# Side-chain swaps in a minibinder for Wolbachia adenylate kinase

The target is adenylate kinase, an enzyme that transfers phosphate between adenine nucleotides, from Wolbachia sp. subsp. Drosophila simulans. The site spans several helices and the neighboring strands and loops, mixing hydrophobic and charged side chains.

Target sequence: MIITIFGPPGSGKGTQSSLLIAKYNLKLISVGDLLRNIISSSSELGKKIKGTVESGNLIQDEIICGLLRDQLALVDDNCLLDGFPRNLNQAHFLTQVLQEKYNRDVDIVVELQLDDNIAIDRLKNRLACLDCKSIYSVSSFKSTTCAKCKSTRLEKRIDDADMSAINKRISEYHLQMKGLREYYKGKLLTIDANLSVDEVTQEIESKISCNLV

Starting design, a helical minibinder of 93 residues: GKSEEEKEKEREKALFIRMIYTFDKMSDENKERAARLLLEYIDLEELKYLGYKVSEKETRKVKDEIAELFGVKDDELKDLEMILKQLAEVARQ

Structure prediction before any mutation:
């Protein structure tokens, strides 16, 4: 079972991904984590990246496609793709690789839908550790040090002058999804992420069960 | 005739390929240092992307150390910046 999951910033996508992985025994494929892992493993960096540069595409797409092809070679088509594909070129590439490797396609596309104002409000309530990237709620987290790595480099989000970056992120998400919704039309499960975590989970599971039958 | 945008992408790709071969020939110590600097740059760009205030001086210092380590010329620094931002874009998922 091959699932993709999408959601705007603040939608709880990470929480729902963890629950889906546990319930359906899926392997997570995160391109960002793969890139970070290859960079951290300095002995493998040159081999992985060199293998990706031979196409005529953008450097971003070349890196992503190479990382994905290598990772998909290691799984038995039981995976969750988190935030991938992010554009139609990547969607076409994913379709091609799944056809070539497994004679398959993406089975289910989950989109978490969240009101933009709620997404913005959730993002404004975040405190980030600059060293380990752990995220905390400004309203509930009172410590001056990171709970995970003990760093003192905790940064609160900057005010309205930097809100243009958040609004741009949300707008880019909606633009990205316009093409992808049409591409995945017959596989798309739209989920109301304004609901509680448990209610969102129940809705996802119910709709997945209906589509597997 | 190629467009100016196409010429920029070709320069970026050529620099990226050269950086890969340079990395492959580095000592183990320099490979570890390069990896640390790349991850640091990616982390700083991710926080900027999420709307957090990040020191531009710190970001520039990390980029300059990367340029030195990979032998990037002064007239290639814009191309390097575009490559590093593309890596950060991939890392953001």
């Amino acid at each position: 079972m091959i699932i993709t999951i999408f959601g705007p910033p603040g939608s709880g996508k990470g929480t729902q991904s963890s629950l889906l992985i546990a319930k359906y025994n899926l392997k997570l494929i995160s391109v960002g984590d793969l890139l970070r892992n290859i960079i951290s493993s300095s002995s493998e960096l040159g081999k992985k990246i060199k293998g990706t540069v031979e196409s005529g595409n953008l450097i971003q797409d070349e890196i992503i496609c190479g990382l994905l092809r290598d990772q998909l070679a290691l799984v038995d088509d039981n995976c969750l793709l988190d935030g991938f594909p992010r554009n139609l070129n990547q969607a076409h590439f994913l379709t091609q690789v799944l056809q070539e490797k497994y004679n398959r396609d993406v089975d289910i596309v989950v989109e978490l839908q969240l009101d933009d104002n709620i997404a913005i409000d959730r993002l404004k309530n975040r405190l980030a550790c600059l060293d380990c990237k752990s995220i905390y709620s400004v309203s509930s987290f009172k410590s001056t040090t990171c709970a995970k790595c003990k760093s003192t480099r905790l940064e609160k989000r900057i005010d309205d002058a930097d809100m243009s970056a958040i609004n741009k992120r949300i707008s880019e998400y909606h633009l990205q999804m316009k093409g992808l919704r049409e591409y995945y039309k017959g596989k798309l499960l739209t989920i109301d992420a304004n609901l509680s975590v448990d209610e969102v989970t129940q809705e996802i599971e119910s709709k997945i069960s209906c589509n597997l039958v | 005739g190629k467009s100016e945008e196409e010429k920029e992408k070709e320069r970026e790709k050529a620099l990226f390929i050269r950086m890969i071969y340079t990395f492959d020939k580095m000592s183990d110590e320099n490979k570890e240092r390069a990896a640390r600097l790349l991850l640091e740059y990616i982390d700083l760009e991710e926080l900027k992307y999420l709307g957090y205030k990040v020191s531009e001086k710190e970001t520039r210092k990390v980029k300059d150390e990367i340029a030195e380590l990979f032998g990037v010329k002064d007239d290639e620094l814009k191309d390097l910046e575009m490559i590093l931002k593309q890596l950060a874009e991939v890392a953001r998922q």

All structures and effects on binding here are computed predictions, not measurements. Each trial makes one or two swaps in the binder and is compared with the reference, the best design so far, which is initially the starting design.

## Trial 1: Tyr52 to Phe

Tyr52, in the loop after binder helix 2, hydrogen-bonds to the backbone of target Arg126 and lies against that residue, Ala128, Glu155, Lys156 and Arg157. Swapping it for Phe is predicted to be a neutral change, so the reference stays.

Phe loses the hydrogen bond but still rests on target Arg126, Ala128 and Arg157, adding Leu127. The ring seems to matter more than its hydroxyl.

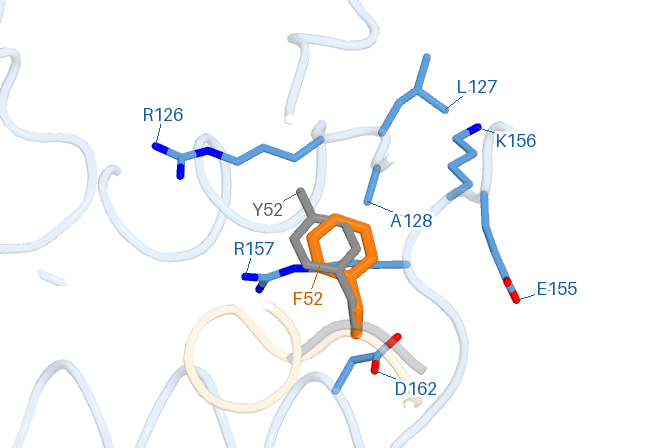
Tyr52 to Phe near target Arg126, Ala128 and Arg157, with the old side chain gray, the new one orange and target residues blue. Dashes in these pictures mark polar contacts in a single prediction; the text follows the consensus of the predictions, so the two can differ.

## Trial 2: Tyr49 to Arg and Tyr52 to Lys

Tyr49, in binder helix 2, leans on target Arg169, while Tyr52 sits by target Arg126 and Arg157. The computed verdict on these swaps is reduced binding, and neither is kept.

Neither new side chain holds a steady contact. Both replace a ring with positive charge beside target arginines, so lost packing and repulsion are plausible causes, though each swap's share is unknown.

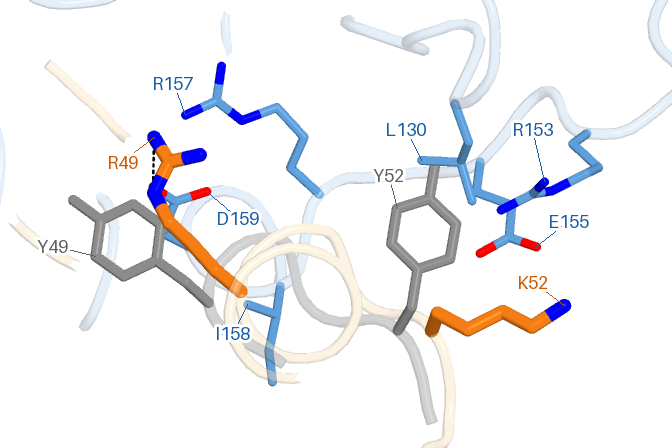
Tyr49 to Arg and Tyr52 to Lys near target Glu155, Arg157 and Ile158, with the old binder laid onto the new pose.

## Trial 3: Phe23 to His

Phe23, in binder helix 1, rests against target Ser42 and Leu45. With His here, the modelled complex is likely tighter, and this design becomes the reference.

His23 only grazes target Ser42, while binder Leu38 gains contact with target Ile39 and some contacts elsewhere lapse. A smaller, polar ring may suit this serine-rich edge, but the contacts do not clearly explain the gain.

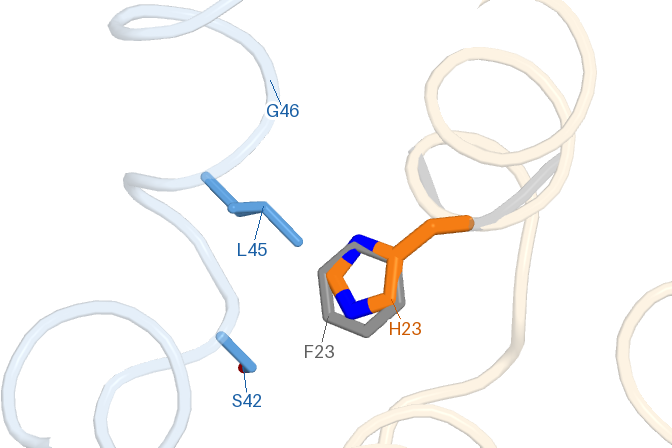
Phe23 to His beside target Ser42, Leu45 and Gly46.

## Trial 4: Ala35 to Ile and Leu50 to Tyr

In binder helix 2, Ala35 touches target Ile39, and the backbone of Leu50 hydrogen-bonds to target Arg157. Relative to the reference, these swaps are predicted to make a far poorer binder, and both are dropped.

The binder can no longer be placed reliably on the target. Both side chains grow, so crowding at either position could be responsible.

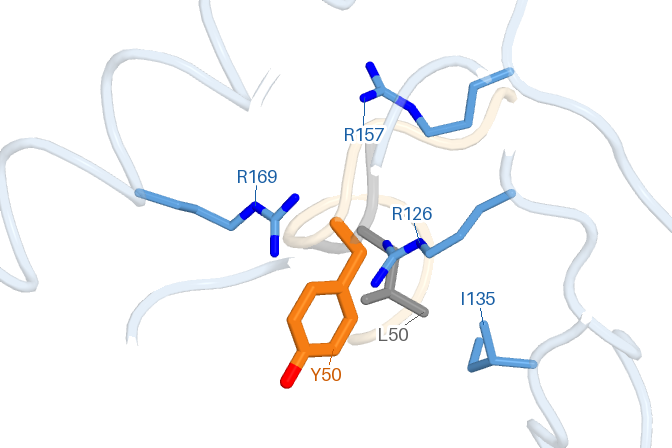
Leu50 to Tyr with target Arg126, Ile135, Arg157 and Arg169.

## Trial 5: Val90 to Phe and Arg92 to Glu

In binder helix 4, Val90 nestles against target Leu35, Gln60 and Ile64, and Arg92 brushes target Arg86. The prediction for this pair is probably a worse binder, so the reference stands.

Phe90 loses target Leu35 and reaches toward Arg86 and Gln90, while Glu92 forms no salt bridge. Binder Gln86 also loses its hydrogen bonds to the target backbone. The large ring may displace the helix, although the swaps are not tested separately.

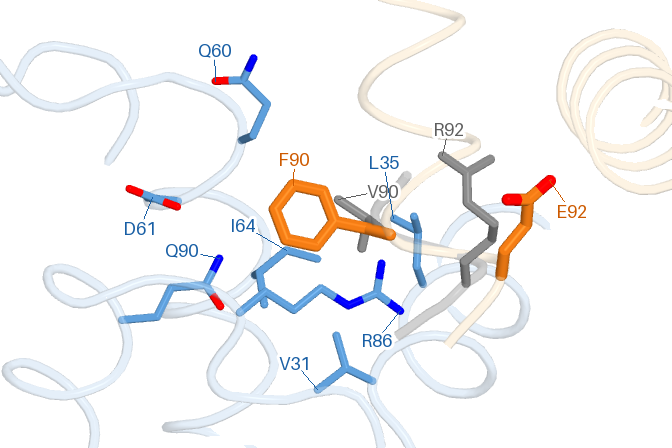
Val90 to Phe and Arg92 to Glu near target Leu35, Gln60, Ile64 and Arg86.

## Trial 6: Leu50 to Glu

Binder Leu50 engages target Arg157 through its backbone. The computed verdict on Glu here is essentially unchanged binding, and the swap is not adopted.

Glu50 keeps the backbone hydrogen bond and adds a salt bridge to the same arginine. The cost of drawing charged groups out of water may cancel their attraction.

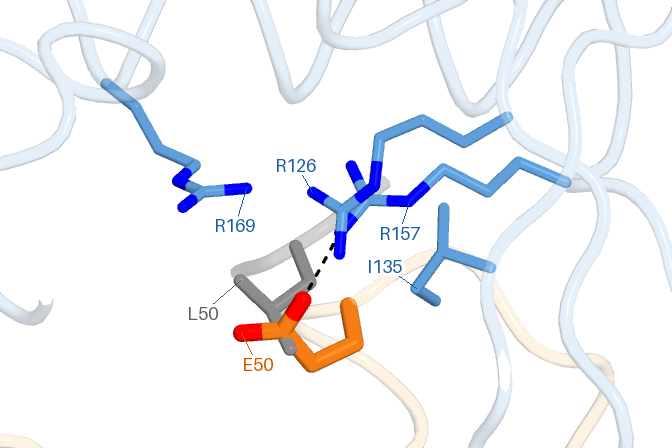
Leu50 to Glu among target Arg126, Arg157 and Arg169.

## Trial 7: Leu50 to Glu and Tyr52 to Phe

Two earlier swaps now come together, at binder Leu50, beside target Arg157, and binder Tyr52, hydrogen-bonded to the backbone of target Arg126. The resulting complex is predicted to be tighter, and both swaps enter the reference.

Glu50 now forms salt bridges with target Arg126 and Arg169, and both new residues touch target Ile135. Neither swap helped alone, although Phe52 was tried before His23 was present. Removing the hydroxyl may let the loop settle so that the glutamate reaches further into the arginine cluster.

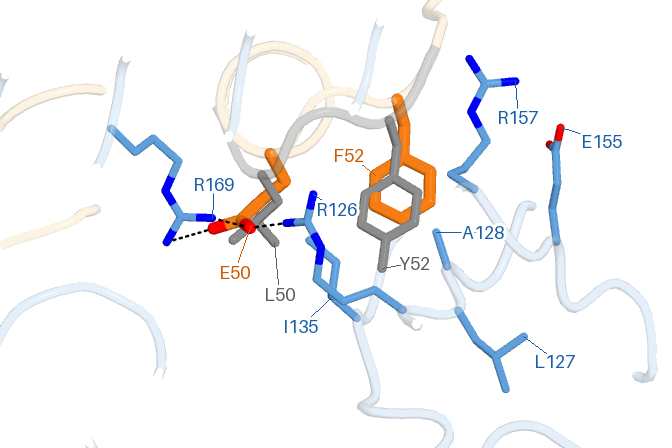
Leu50 to Glu and Tyr52 to Phe with target Arg126, Ile135, Arg157 and Arg169.

## Trial 8: Leu87 to His

Leu87, in binder helix 4, sits against target Ile63. His at this position is expected to make a far poorer binder than the reference, and it is discarded.

No dependable bound arrangement emerges. A rigid, polar ring probably fits badly among the target's aliphatic side chains, which offer it no hydrogen-bond partners.

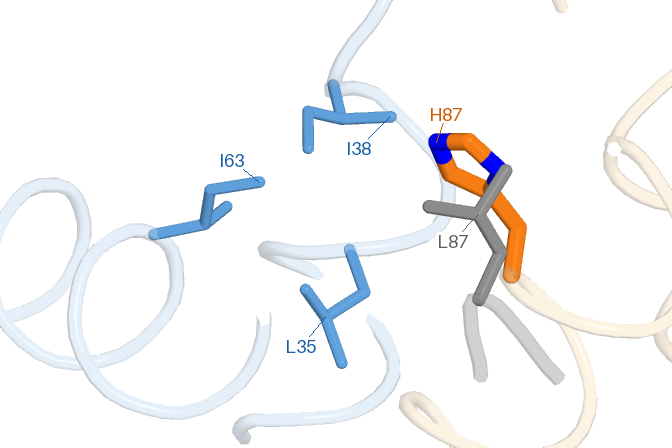
Leu87 to His near target Leu35, Ile38 and Ile63.

## Trial 9: Glu89 to His

Glu89, also in binder helix 4, makes only glancing contact with target Gln60. His is probably a neutral change in predicted binding, and Glu stays.

The ring lies more fully against target Gln60, and nearby binder residues pick up contacts. These bring no evident benefit, suggesting a tolerant position at the rim.

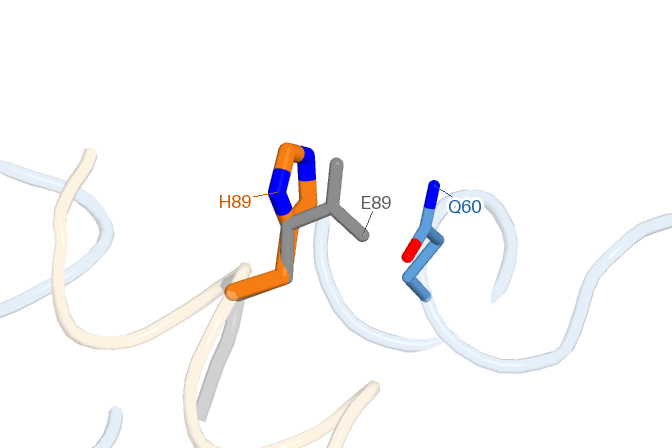
Glu89 to His beside target Gln60.

## Trial 10: Glu58 to Asp

Glu58, in binder helix 3, forms a salt bridge with target Lys133. The predicted verdict on Asp is about the same binding, leaving the reference in place.

The shorter side chain has no lasting contact with the target. The lost bridge apparently contributes little, as is common for exposed ion pairs.

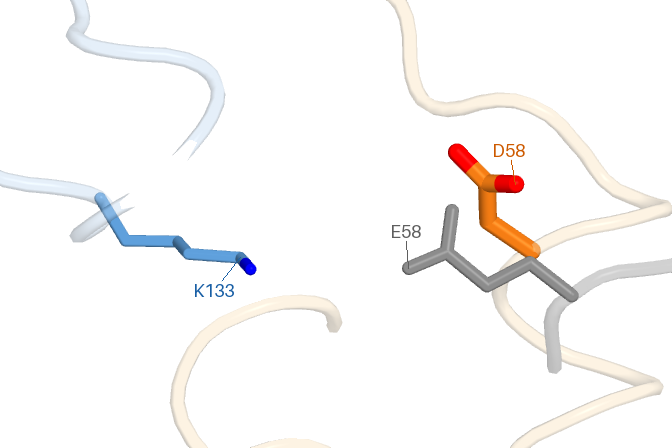
Glu58 to Asp with target Lys133.

## Trial 11: His23 to Asp and Leu87 to Val

In the current reference, binder His23 hydrogen-bonds to the backbone of target Ser42 and touches Leu45, while binder Leu87 meets target Ile63. With these swaps, the modelled complex is likely no different in strength, and neither is retained.

Asp23 skims target Ser43, and Val87 lightly touches target Leu35 and Ile63. Binder Val90 gains contact with that isoleucine, perhaps compensating. Position 87 seems to accept a smaller aliphatic residue much more readily than histidine.

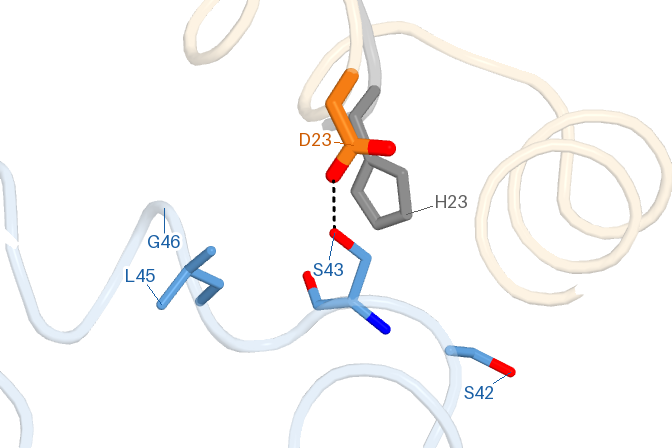
His23 to Asp near target Ser42, Ser43 and Leu45.

## Trial 12: Glu50 to Pro and Gln93 to Asp

Binder Glu50 pairs with target Arg126 and Arg169 and touches Ile135. Gln93, the binder's last residue, lies against target Arg86 and shares a backbone hydrogen bond with target Gly32. These swaps make a far poorer predicted binder than the reference and are set aside.

The binder's position becomes too uncertain to read contacts. Proline removes the charge and could distort the end of helix 2, making it the likelier cause, but Asp93 cannot be excluded.

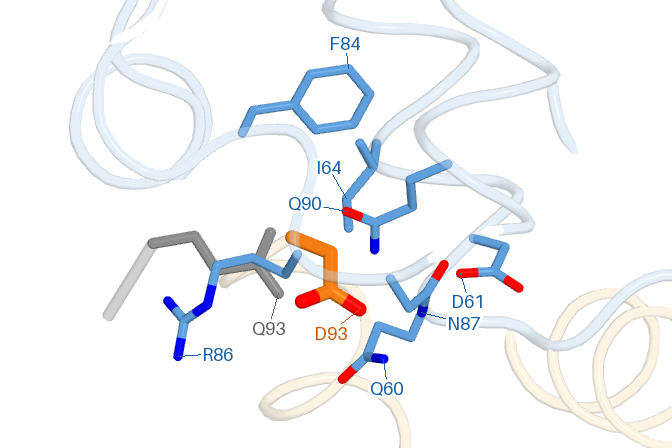
Gln93 to Asp near target Phe84, Arg86 and Gln90, with the variant laid onto the earlier design's pose.

## Trial 13: Thr22 to Glu and Leu47 to Glu

Thr22, in binder helix 1, has no regular target partner, while Leu47, in helix 2, lies against target Lys133 and Ile135. The pair is predicted to be roughly neutral and is not carried forward.

Glu22 likewise stays clear of the target. Glu47 trades packing for a salt bridge with target Lys133, apparently an even exchange.

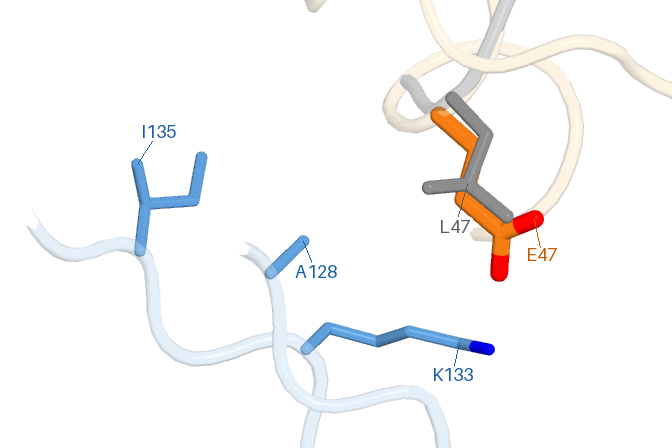
Leu47 to Glu near target Ala128, Lys133 and Ile135.

## Trial 14: Gly51 to Gln

Gly51, in the loop after binder helix 2, just reaches target Arg157, Ala161, Asp162 and Ala165. The computed verdict on Gln is little change in binding, so Gly remains.

Gln51 rests on target Arg157 and Asp162 and hydrogen-bonds to the backbones of target Ile158 and Asp162. There is evidently room for a side chain, but the contacts do not explain why it brings no gain.

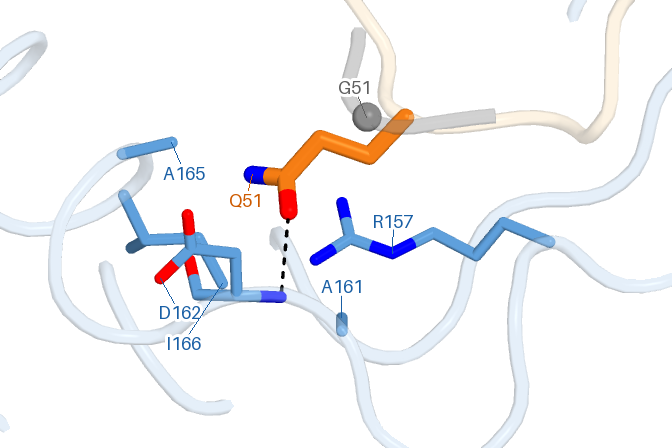
Gly51 to Gln with target Arg157, Asp162 and Ala165.

## Trial 15: Lys13 to Tyr and Ile83 to Val

Lys13, in binder helix 1, touches target Val53, hydrogen-bonds to the Ser55 backbone and forms a salt bridge with Glu62. Ile83, in binder helix 4, grazes target Ile59. The complex bearing both swaps is predicted to be tighter, and this design becomes the reference.

Tyr13 lies against target Asn57 and Glu62, hydrogen-bonding to the latter, and Val83 settles onto target Ile59. Helix 1 gives up contacts with target Lys50 and Val53. A closer fit around target residues 57 to 62 may outweigh those losses, but the credit belongs to the pair.

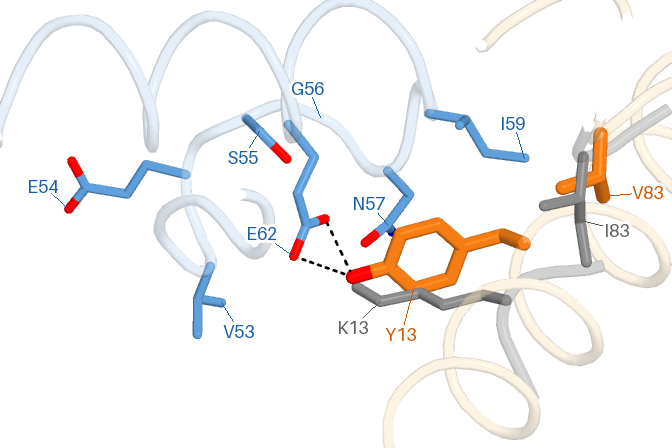
Lys13 to Tyr and Ile83 to Val with target Asn57, Ile59 and Glu62.

## Trial 16: Tyr13 to Ala and Leu47 to Glu

Binder Tyr13 contacts target Asn57 and Glu62, and binder Leu47 touches target Lys133. Relative to the reference, these swaps are expected to make a poorer binder, and neither is kept.

Ala13 only brushes target Ile59. Glu47 again pairs with target Lys133, while binder Phe52 slips off target Arg126 and Leu127. Because Glu47 was tolerated in trial 13, losing the tyrosine is the more probable cause.

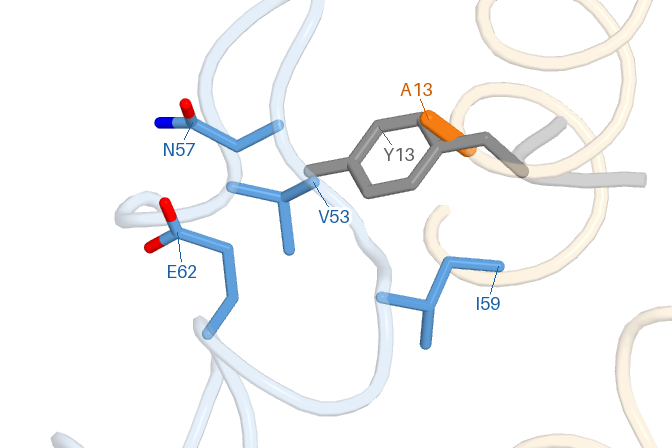
Tyr13 to Ala near target Asn57, Ile59 and Glu62.

## Trial 17: Tyr13 to Lys and Phe16 to Glu

In binder helix 1, Tyr13 hydrogen-bonds to target Glu62, and Phe16 sits among target Ile49, Ile59, Glu62 and Ile63. The prediction is a far worse binder, and the reference holds.

Lys13 only skims the target, and Glu16 keeps no steady contact. Earlier references accommodated Lys13, so suspicion falls mainly on Glu16, which replaces a hydrophobic ring with negative charge beside isoleucines and a glutamate.

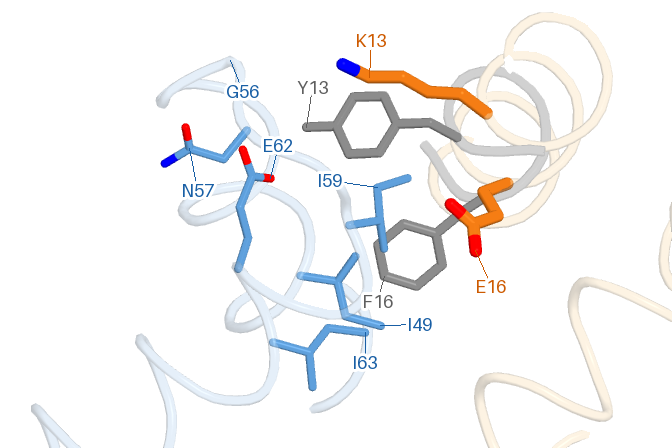
Tyr13 to Lys and Phe16 to Glu with target Ile49, Ile59, Glu62 and Ile63.

## The final design

The best design is that of trial 15, carrying Lys13 to Tyr, Phe23 to His, Leu50 to Glu, Tyr52 to Phe and Ile83 to Val. It is predicted to bind far better than the starting design, with a confidently modelled interface.

Final sequence: GKSEEEKEKEREYALFIRMIYTHDKMSDENKERAARLLLEYIDLEELKYEGFKVSEKETRKVKDEIAELFGVKDDELKDLEMVLKQLAEVARQ

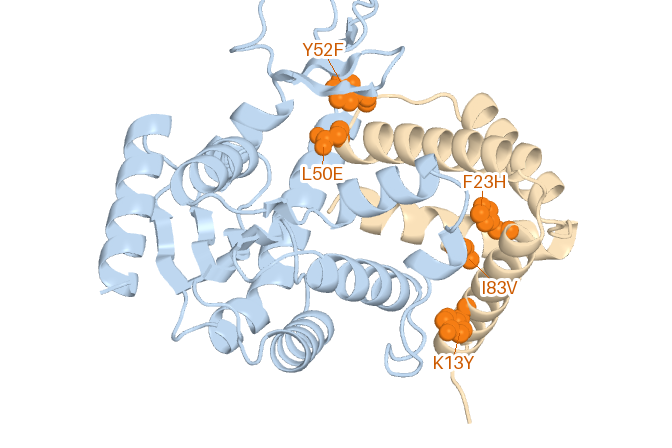
The final complex, with the target pale blue, the binder pale orange and side chains that differ from the start as orange spheres.

## What this target wants from a binder

On the target's hydrophobic surface of Leu35, Ile49, Ile59, Ile63 and Ile64, the predictions favor Phe at binder position 16 and compact aliphatic residues at 83, 87 and 90. At its edges they favor Tyr13, beside target Glu62, and His over Phe at binder position 23.

At the target's cluster of Arg126, Arg157 and Arg169, they favor binder Glu50 together with Phe52, with Tyr49 retained. Binder positions 22, 47, 51, 58 and 89 appear tolerant of the swaps tried, and an added salt bridge or hydrogen bond does not by itself promise a gain.

The clearest thing to avoid is histidine at binder position 87. Paired swaps also argue, less directly, against positive charge at 49 and 52, an acid at 16, alanine at 13, proline at 50, and extra bulk at 35, 50 or 90.